# Fitting a nanobody to a helix and a strand

How can a binder cover greasy side chains when acidic ones lie right beside them? Burying hydrocarbon is generally favorable, but taking water away from a carboxylate is costly unless a polar partner replaces it. This site, formed by helical segments and a strand on an antibiotic biosynthesis monooxygenase family protein from Neisseriaceae, poses both demands at once.

Target sequence: MQPVKIVAAIVIKPEYGQELFDVFQRLVLASRQEAGNLRYDLHQDIENPDRVVFFEIWRSQAAVDAHATTVHFQDFLKAIEGKTESLEIIQMHDISDNAIQ

Starting nanobody: QVQLVESGGGMVQPGGSLRLSCAASGFTSGYLLDSWVRRAPGKGPEWVSVIVGSGGSTSYADSVEGRFTISRDNAKNTLYLQMNSLKPEDTALYYCARASIYNNKFKIYWGQGTQVTVSS

Here is the predicted structure of the unmutated complex.
Amino acid sequence: MQPVKIVAAIVIKPEYGQELFDVFQRLVLASRQEAGNLRYDLHQDIENPDRVVFFEIWRSQAAVDAHATTVHFQDFLKAIEGKTESLEIIQMHDISDNAIQ
Amino acid sequence: QVQLVESGGGMVQPGGSLRLSCAASGFTSGYLLDSWVRRAPGKGPEWVSVIVGSGGSTSYADSVEGRFTISRDNAKNTLYLQMNSLKPEDTALYYCARASIYNNKFKIYWGQGTQVTVSS
Repeated sequence: MQPVKIVAAIVIKPEYGQELFDVFQRLVLASRQEAGNLRYDLHQDIENPDRVVFFEIWRSQAAVDAHATTVHFQDFLKAIEGKTESLEIIQMHDISDNAIQ
Repeated sequence: QVQLVESGGGMVQPGGSLRLSCAASGFTSGYLLDSWVRRAPGKGPEWVSVIVGSGGSTSYADSVEGRFTISRDNAKNTLYLQMNSLKPEDTALYYCARASIYNNKFKIYWGQGTQVTVSS
């Protein structure tokens, strides 16, 4: 079973920043409780405070699928509707001997 | 030009059934999930059901679990919602939604909605 790594980058419309930061924190906490989650970390771009990046590691594609069906992921989708400039999602696998930490 | 078109809404008595359809067209690459979302009078949106893009994994709001079934026919690019044992509180405008990725850009696409009314 091959782990799936995800980078998700979101640029927030500035007027929703405080609201969406709270949404993202709740998403992180809930996603870390999923049995299939190995990492779910939120980062802010040093030069653009309206840009955040999630780094995620999941045990398998089935774990990613389960994540997409959770109430906390559905709540996240509802909360960001119309409030972001962009959202990019890149699913990746290792091509080097990458550290987990 | 991507498009989602709902159909199958209407009026039905309590205890009745309806099947909603959502025809998807113009999508060129993979998507994360399809969903049915409803807006009841005086309420905000409720995610009723979700099916992931890989097929197989589904979820339902507690209020509809056991009564509603989401499915997808990939050959026809059509999403379905089978609604059984309908109740007056199921009255709402029902939208289909697709969360899609194209060139690493995530977007949610919405249909125009189809009305479901459950009353005597």

All structures here, and all verdicts on whether a swap helps, hurts or leaves binding alone, are computed rather than measured. Numbering runs sequentially along each chain and follows no antibody scheme.

At the start, the binder's CDR1 and CDR2 loops meet the helices with help from its framework, while CDR3 pairs with the strand. Each mutant is compared with the working design, the best one so far.

## CDR3 and the target's strand

Q: What happens when I108G removes a side chain from the binder's CDR3?

A: The mutant comes out behind in the prediction. Ile108 rests against target Leu77, whereas the glycine version has no reliable placement on the target. Lost hydrophobic contact or a floppier backbone could be responsible.

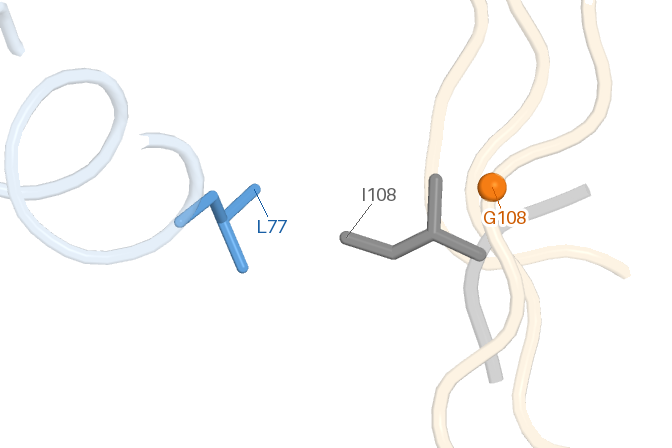
I108G beside target Leu77, with the old side chain in gray, the new residue in orange and the target in blue. In every panel, a dashed line is a polar contact in that particular model; a bond that most other predictions lack is treated as absent in the text.

Q: Does S100V, also in CDR3, make a difference?

A: The prediction is about level. Neither serine nor valine keeps steady contact with the target, so the extra hydrocarbon probably has nothing there to cover. Ser100 stays.

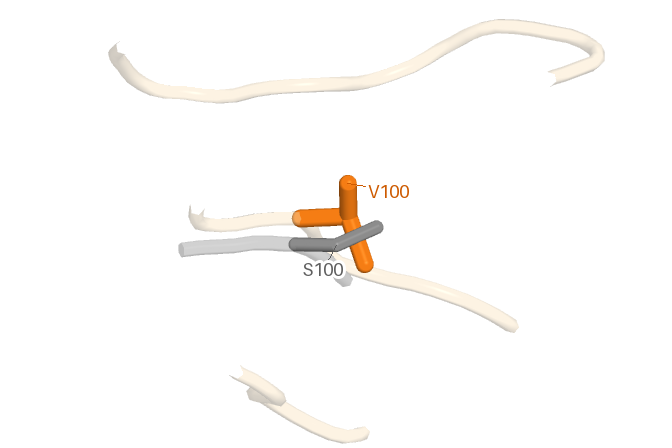
S100V, with no target residue near enough to draw.

Q: How does N104L fare, where CDR3 meets the strand?

A: It comes out far ahead in the prediction and becomes the working design. Asn104 forms a backbone hydrogen bond with target Ile89 and touches Ile90. Leu104 instead pairs with target Leu87 and lies against Glu88, so the loop has shifted along the strand.

Binder Lys105 trades its salt bridge with target Glu88 for a hydrogen bond to the Glu85 backbone. Binder Ile101 and Val52 gain contact with target Leu87 and Ala68, respectively, while framework Pro45 loses its hydrogen bond to target Lys78. A nonpolar residue seems to favor a better overall seating.

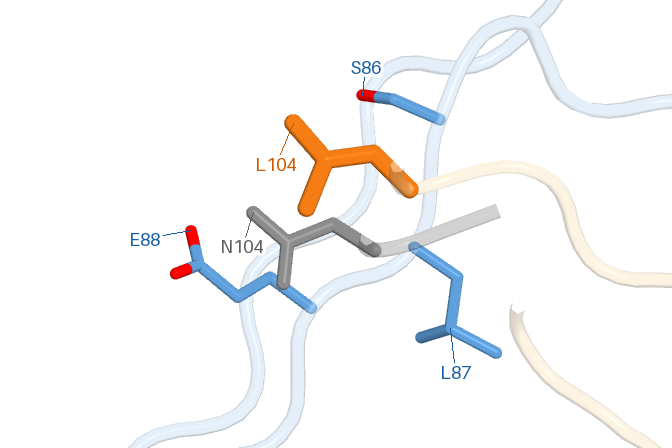
N104L near target Ser86, Leu87 and Glu88, with the old binder laid onto the new pose.

Q: What does F106L, two residues along the loop, do?

A: This swap falls far behind in the prediction. Phe106 nestles among target Leu77, Ile80, Glu81 and Leu87, and leucine fails to reach Leu87. Contacts shift elsewhere too, and binder Ser54 loses its hydrogen bond to target Asp65. The larger ring appears to bridge helix and strand in a way that leucine cannot.

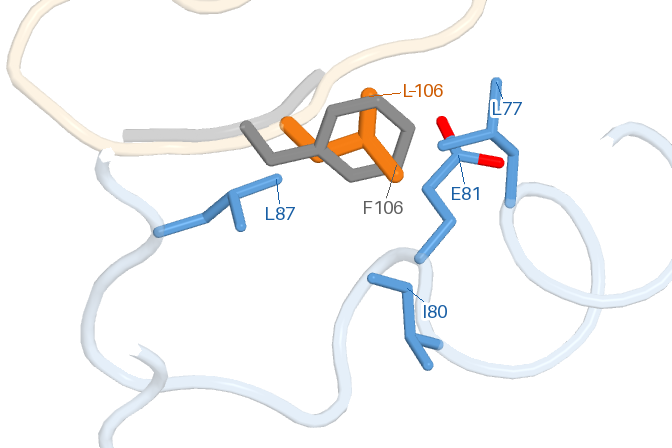
F106L among target Leu77, Ile80, Glu81 and Leu87.

## CDR2 around the target's Asp65

Q: What follows when S57D puts a carboxylate in CDR2?

A: The prediction puts it far behind. Ser57 touches target Asp65 and hydrogen-bonds to Thr69, but the mutant cannot be placed with confidence. Repulsion between the new aspartate and the target's own is a likely cause.

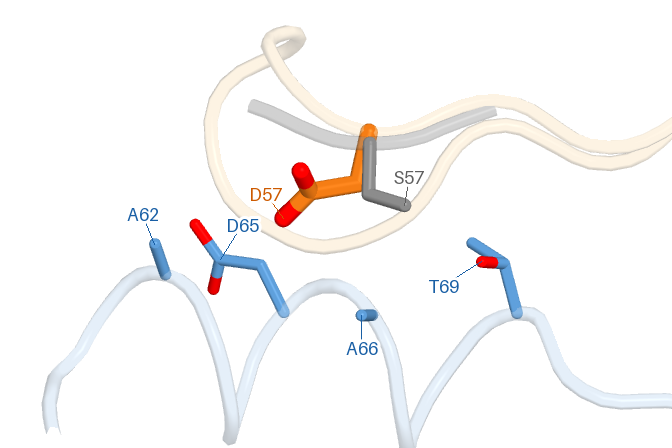
S57D laid onto the earlier pose, near target Asp65, Ala66 and Thr69.

Q: And the opposite charge nearby, with S54R?

A: This mutant also comes out far behind in the prediction. Ser54 hydrogen-bonds to target Asp65, while arginine finds no lasting partner. Binder Ser59 also loses its hydrogen bond to target Gln74, and binder Phe106 its contact with target Glu81. Opposite charges need suitable geometry to pair, and arginine may simply be too long.

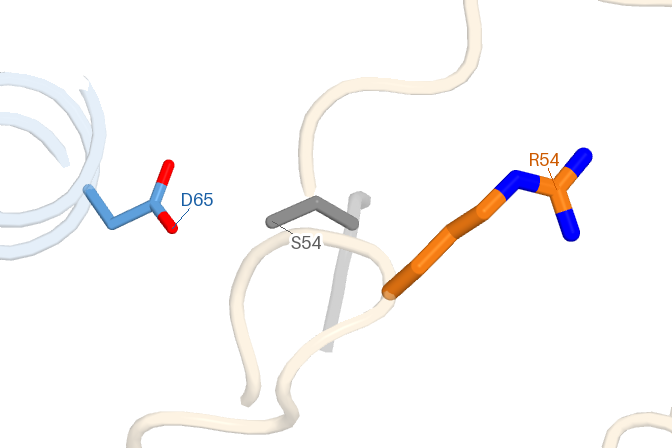
S54R beside target Asp65.

## CDR3 between strand and helix

Q: Does moving a side-chain branch with L104I matter?

A: The two designs are roughly tied in the prediction, so Leu104 stays. Isoleucine keeps the backbone bond to target Leu87 and the contact with Glu88, and also touches Ser86. Exact shape seems unimportant here.

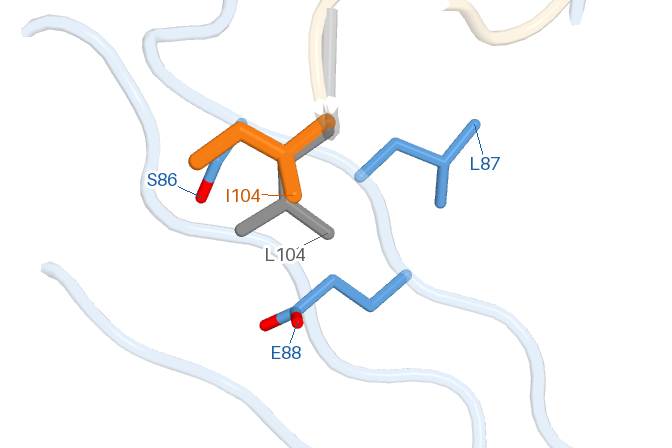
L104I alongside target Ser86, Leu87 and Glu88.

Q: How does a different ring perform in F106H?

A: Histidine lands far behind in the prediction. Phenylalanine's contacts with target Leu77, Ile80, Glu81 and Leu87 give way to an uncertain binding arrangement. A smaller, more polar ring probably suits this largely greasy patch poorly.

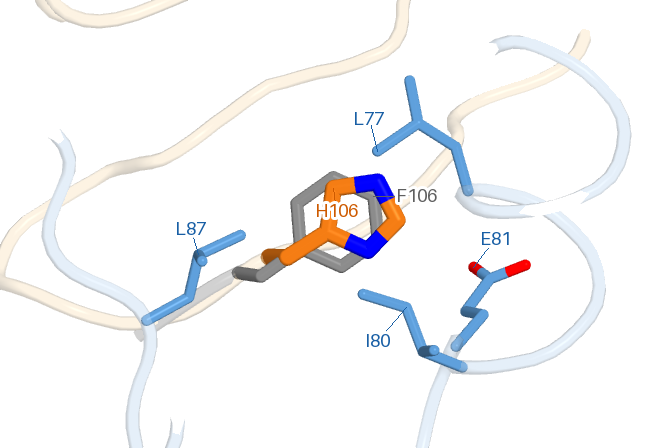
F106H with target Leu77, Ile80, Glu81 and Leu87.

Q: What is the effect of an acid in CDR3, through I108E?

A: In the prediction it trails far behind. In the working design, Ile108 leans on target Glu81; with glutamate, no dependable complex emerges. Two neighboring negative charges would be expected to repel.

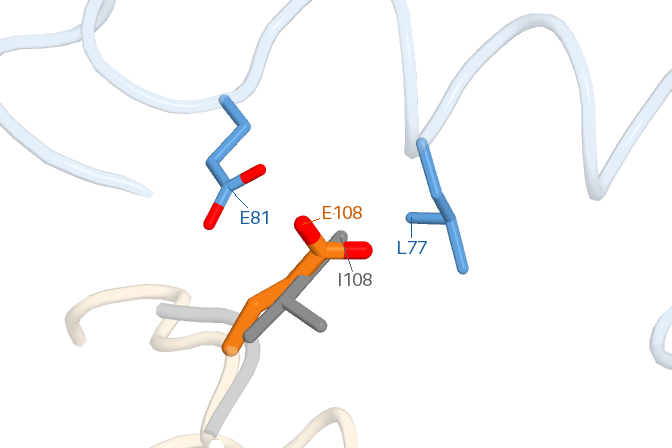
I108E laid onto the earlier pose, near target Leu77 and Glu81.

Q: What about a base at the same position, I108K?

A: Lysine comes out far behind in the prediction too. Where isoleucine contacts target Glu81, lysine yields no trustworthy placement, so repulsion cannot be the whole story. Taken with glycine and glutamate, this suggests that the position needs an uncharged, hydrophobic side chain.

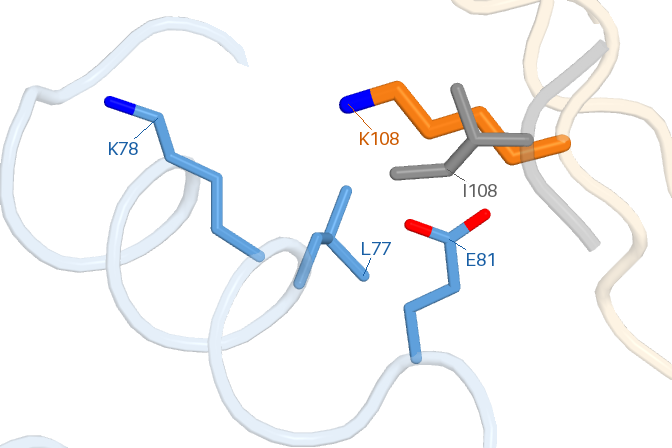
I108K laid onto the earlier pose, near target Leu77, Lys78 and Glu81.

## Nonpolar contacts on both sides

Q: What comes of adding one carbon to CDR2 with V52I?

A: The prediction hardly moves, and Val52 stays. Both residues touch target Asp65 and Ala68. Binder Val50 gains contact with target Thr69, but binder Trp47 leaves target Lys78, and binder Ser54 and Ser59 lose their hydrogen bonds to target Asp65 and Gln74. Those bonds look dispensable here, so their loss alone is unlikely to explain S54R.

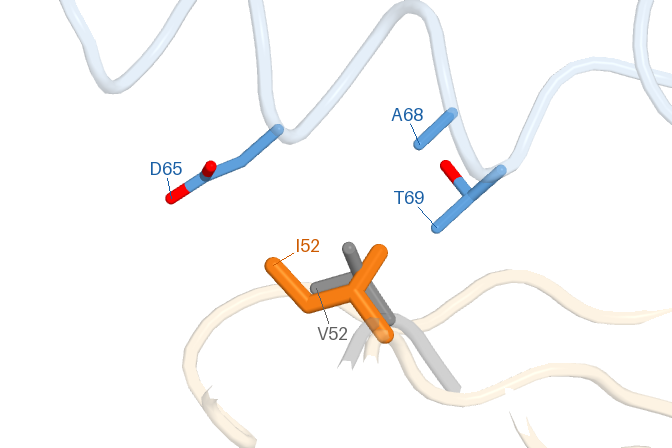
V52I near target Asp65, Ala68 and Thr69.

Q: How does an aromatic ring do against the strand, in L104F?

A: It finishes about even in the prediction and is not kept. Like leucine, Phe104 pairs with the backbone of target Leu87 and touches Glu88, although binder Ser59 loses its bond to target Gln74. Several bulky nonpolar residues apparently support the same pairing.

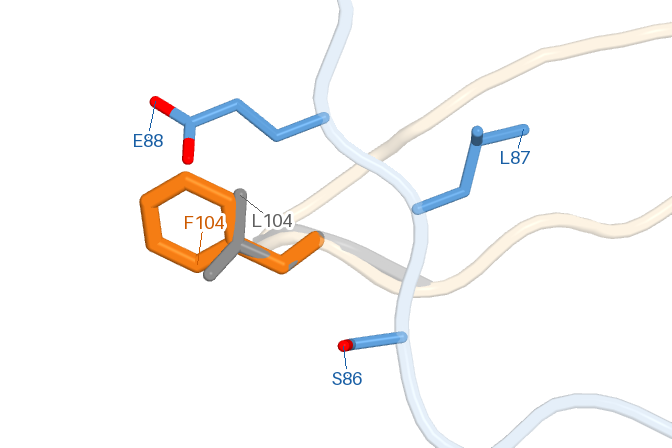
L104F alongside target Ser86, Leu87 and Glu88.

## CDR2 along the helices

Q: What if G56L gives a CDR2 glycine a side chain?

A: The result is a predicted draw, leaving the working design unchanged. Glycine and leucine both only graze target Asp65. Binder Ser57 gains a hydrogen bond to that residue's backbone while binder Val52 loses contact with target Ala68, changes that may offset each other.

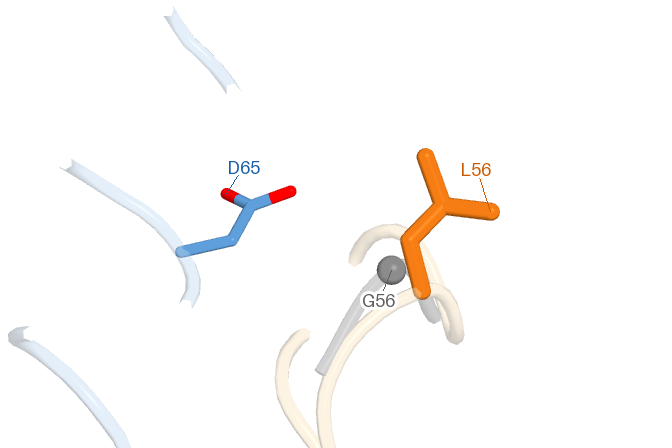
G56L beside target Asp65.

Q: Where does V50H, at the start of CDR2, end up?

A: Far behind in the prediction. Val50 sits against target Gln74, and the histidine mutant has no convincing fit. Its larger, polar ring may crowd a space suited to valine.

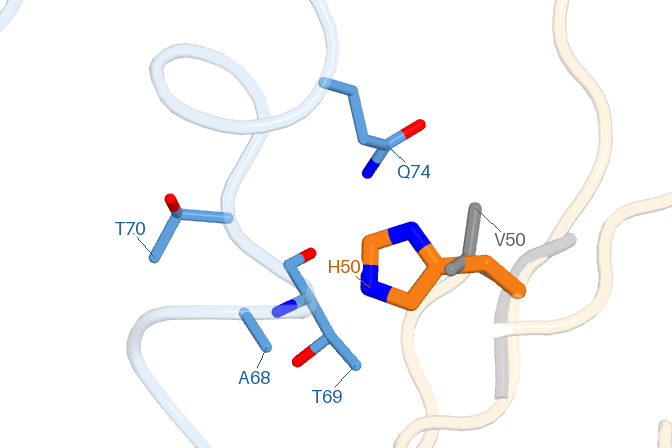
V50H laid onto the earlier pose, near target Ala68, Thr69, Thr70 and Gln74.

Q: What does an amide do in CDR2, with G56N?

A: The mutant comes out ahead in the prediction, and Asn56 joins Leu104 in the working design. Like glycine, asparagine merely brushes target Asp65. Binder Ser57 gains the same hydrogen bond seen with G56L, but this time binder Val52 stays against target Ala68. The benefit may therefore be indirect, arising from the loop's shape.

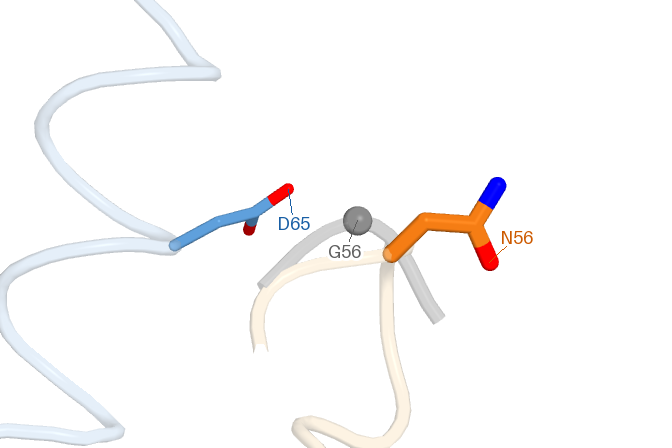
G56N beside target Asp65.

## Across CDR3 and CDR2

Q: How does more bulk in CDR3 play out with I101F?

A: It drops far behind in the prediction. Both side chains contact target Leu87 and Ile89, but with phenylalanine, binder Leu32 parts from target Ile89 and binder Val52 from target Ala68. The ring may prop other parts of the interface apart.

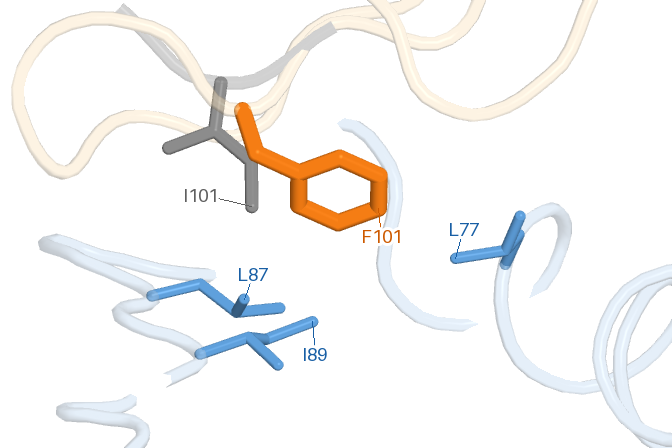
I101F near target Leu77, Leu87 and Ile89.

Q: What happens when S57G takes a hydroxyl out of CDR2?

A: Little changes in the prediction, and Ser57 stays. Serine hydrogen-bonds to target Thr69 and the Asp65 backbone, whereas glycine scarcely reaches either. Binder Val52 also loses target Ala68, and binder Ser54 its bond to target Asp65. The contacts do not explain the tie, which also casts doubt on the explanation for G56N.

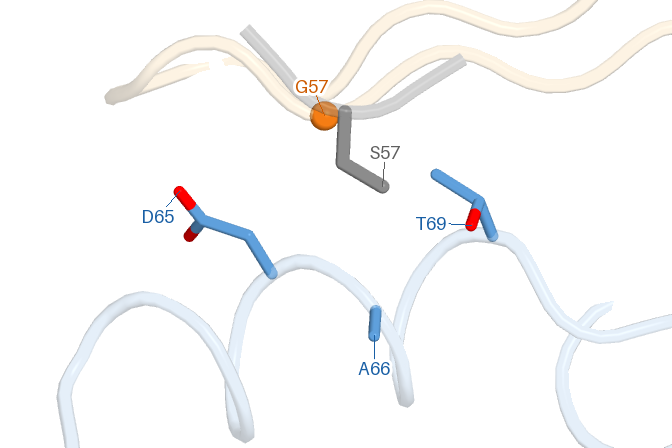
S57G near target Asp65, Ala66 and Thr69.

Q: With binder Asn56 in place, what does the reverse swap L104N do?

A: It comes out far behind in the prediction. The backbone pairing slides from target Leu87 back to Ile89, and the packing from Glu88 to Ile90. Binder Lys105 regains its salt bridge and Phe106 its backbone bond to target Leu87, but binder Leu32, Val52 and Ser57 give up interactions. This supports the idea that residue 104 selects how CDR3 aligns.

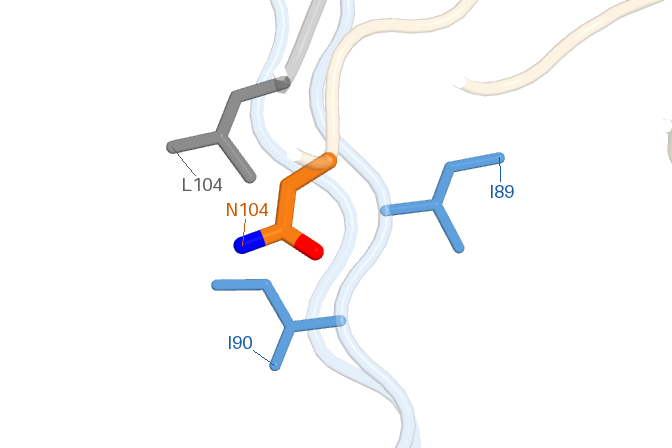
L104N near target Ile89 and Ile90, with the old binder laid onto the new pose.

Q: How does G55N fare, next to Asn56 in CDR2?

A: The prediction leaves it far behind. Gly55 has no consistent target contact, yet the mutant cannot be reliably positioned. Contacts offer no explanation; perhaps the turn needs backbone angles that glycine adopts most easily.

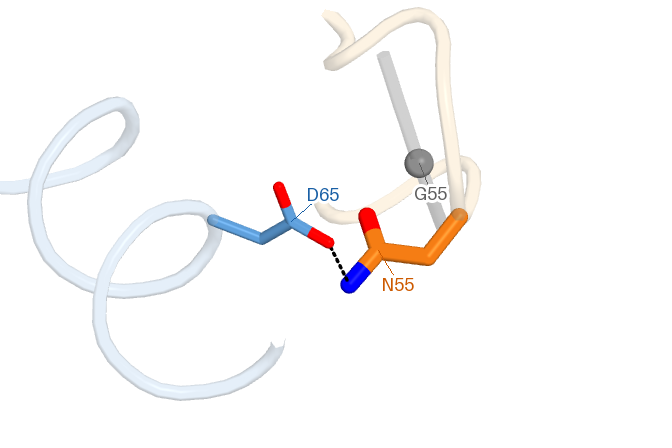
G55N laid onto the earlier pose, near target Asp65.

## The whole interface

The best design carries N104L and G56N. It comes out far ahead of the starting nanobody in the prediction, with a confidently modelled interface.

Final sequence: QVQLVESGGGMVQPGGSLRLSCAASGFTSGYLLDSWVRRAPGKGPEWVSVIVGSGNSTSYADSVEGRFTISRDNAKNTLYLQMNSLKPEDTALYYCARASIYNLKFKIYWGQGTQVTVSS

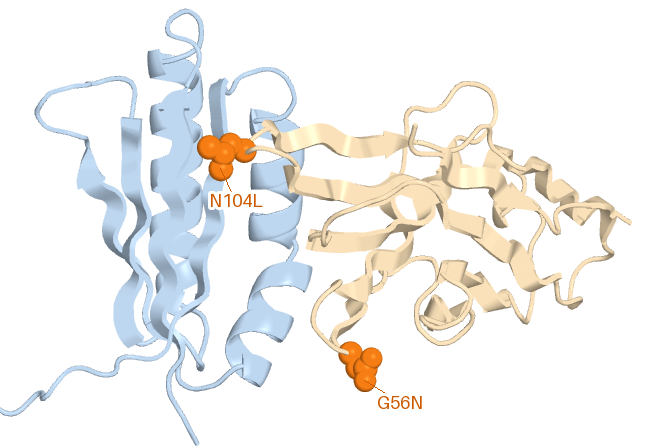
The final complex, with the target in pale blue, the binder in pale orange and the side chains from N104L and G56N as orange spheres.

What does this target want from a binder? The predictions favor a CDR3 with well-fitted hydrophobic side chains. At position 104, leucine, isoleucine or phenylalanine supports backbone pairing with target Leu87. Other positions look more selective: phenylalanine at 106 spans helix and strand, isoleucine at 101 fits against target Leu87 and Ile89, and isoleucine at 108 meets target Glu81.

In CDR2, they favor compact, neutral residues: valine at 50, valine or isoleucine at 52, serine at 54, glycine at 55, asparagine at 56, and serine or glycine at 57. Binder Leu32, Leu33, Trp47 and Ser59 also contact the target, although no swap tests them.

The predictions argue against charges at 108, aspartate at 57, arginine at 54, asparagine at 55 or 104, rings at 50 or 101, and smaller residues at 106. Although the site is acidic, they reward nonpolar fit and neutral hydrogen bonding over added charge.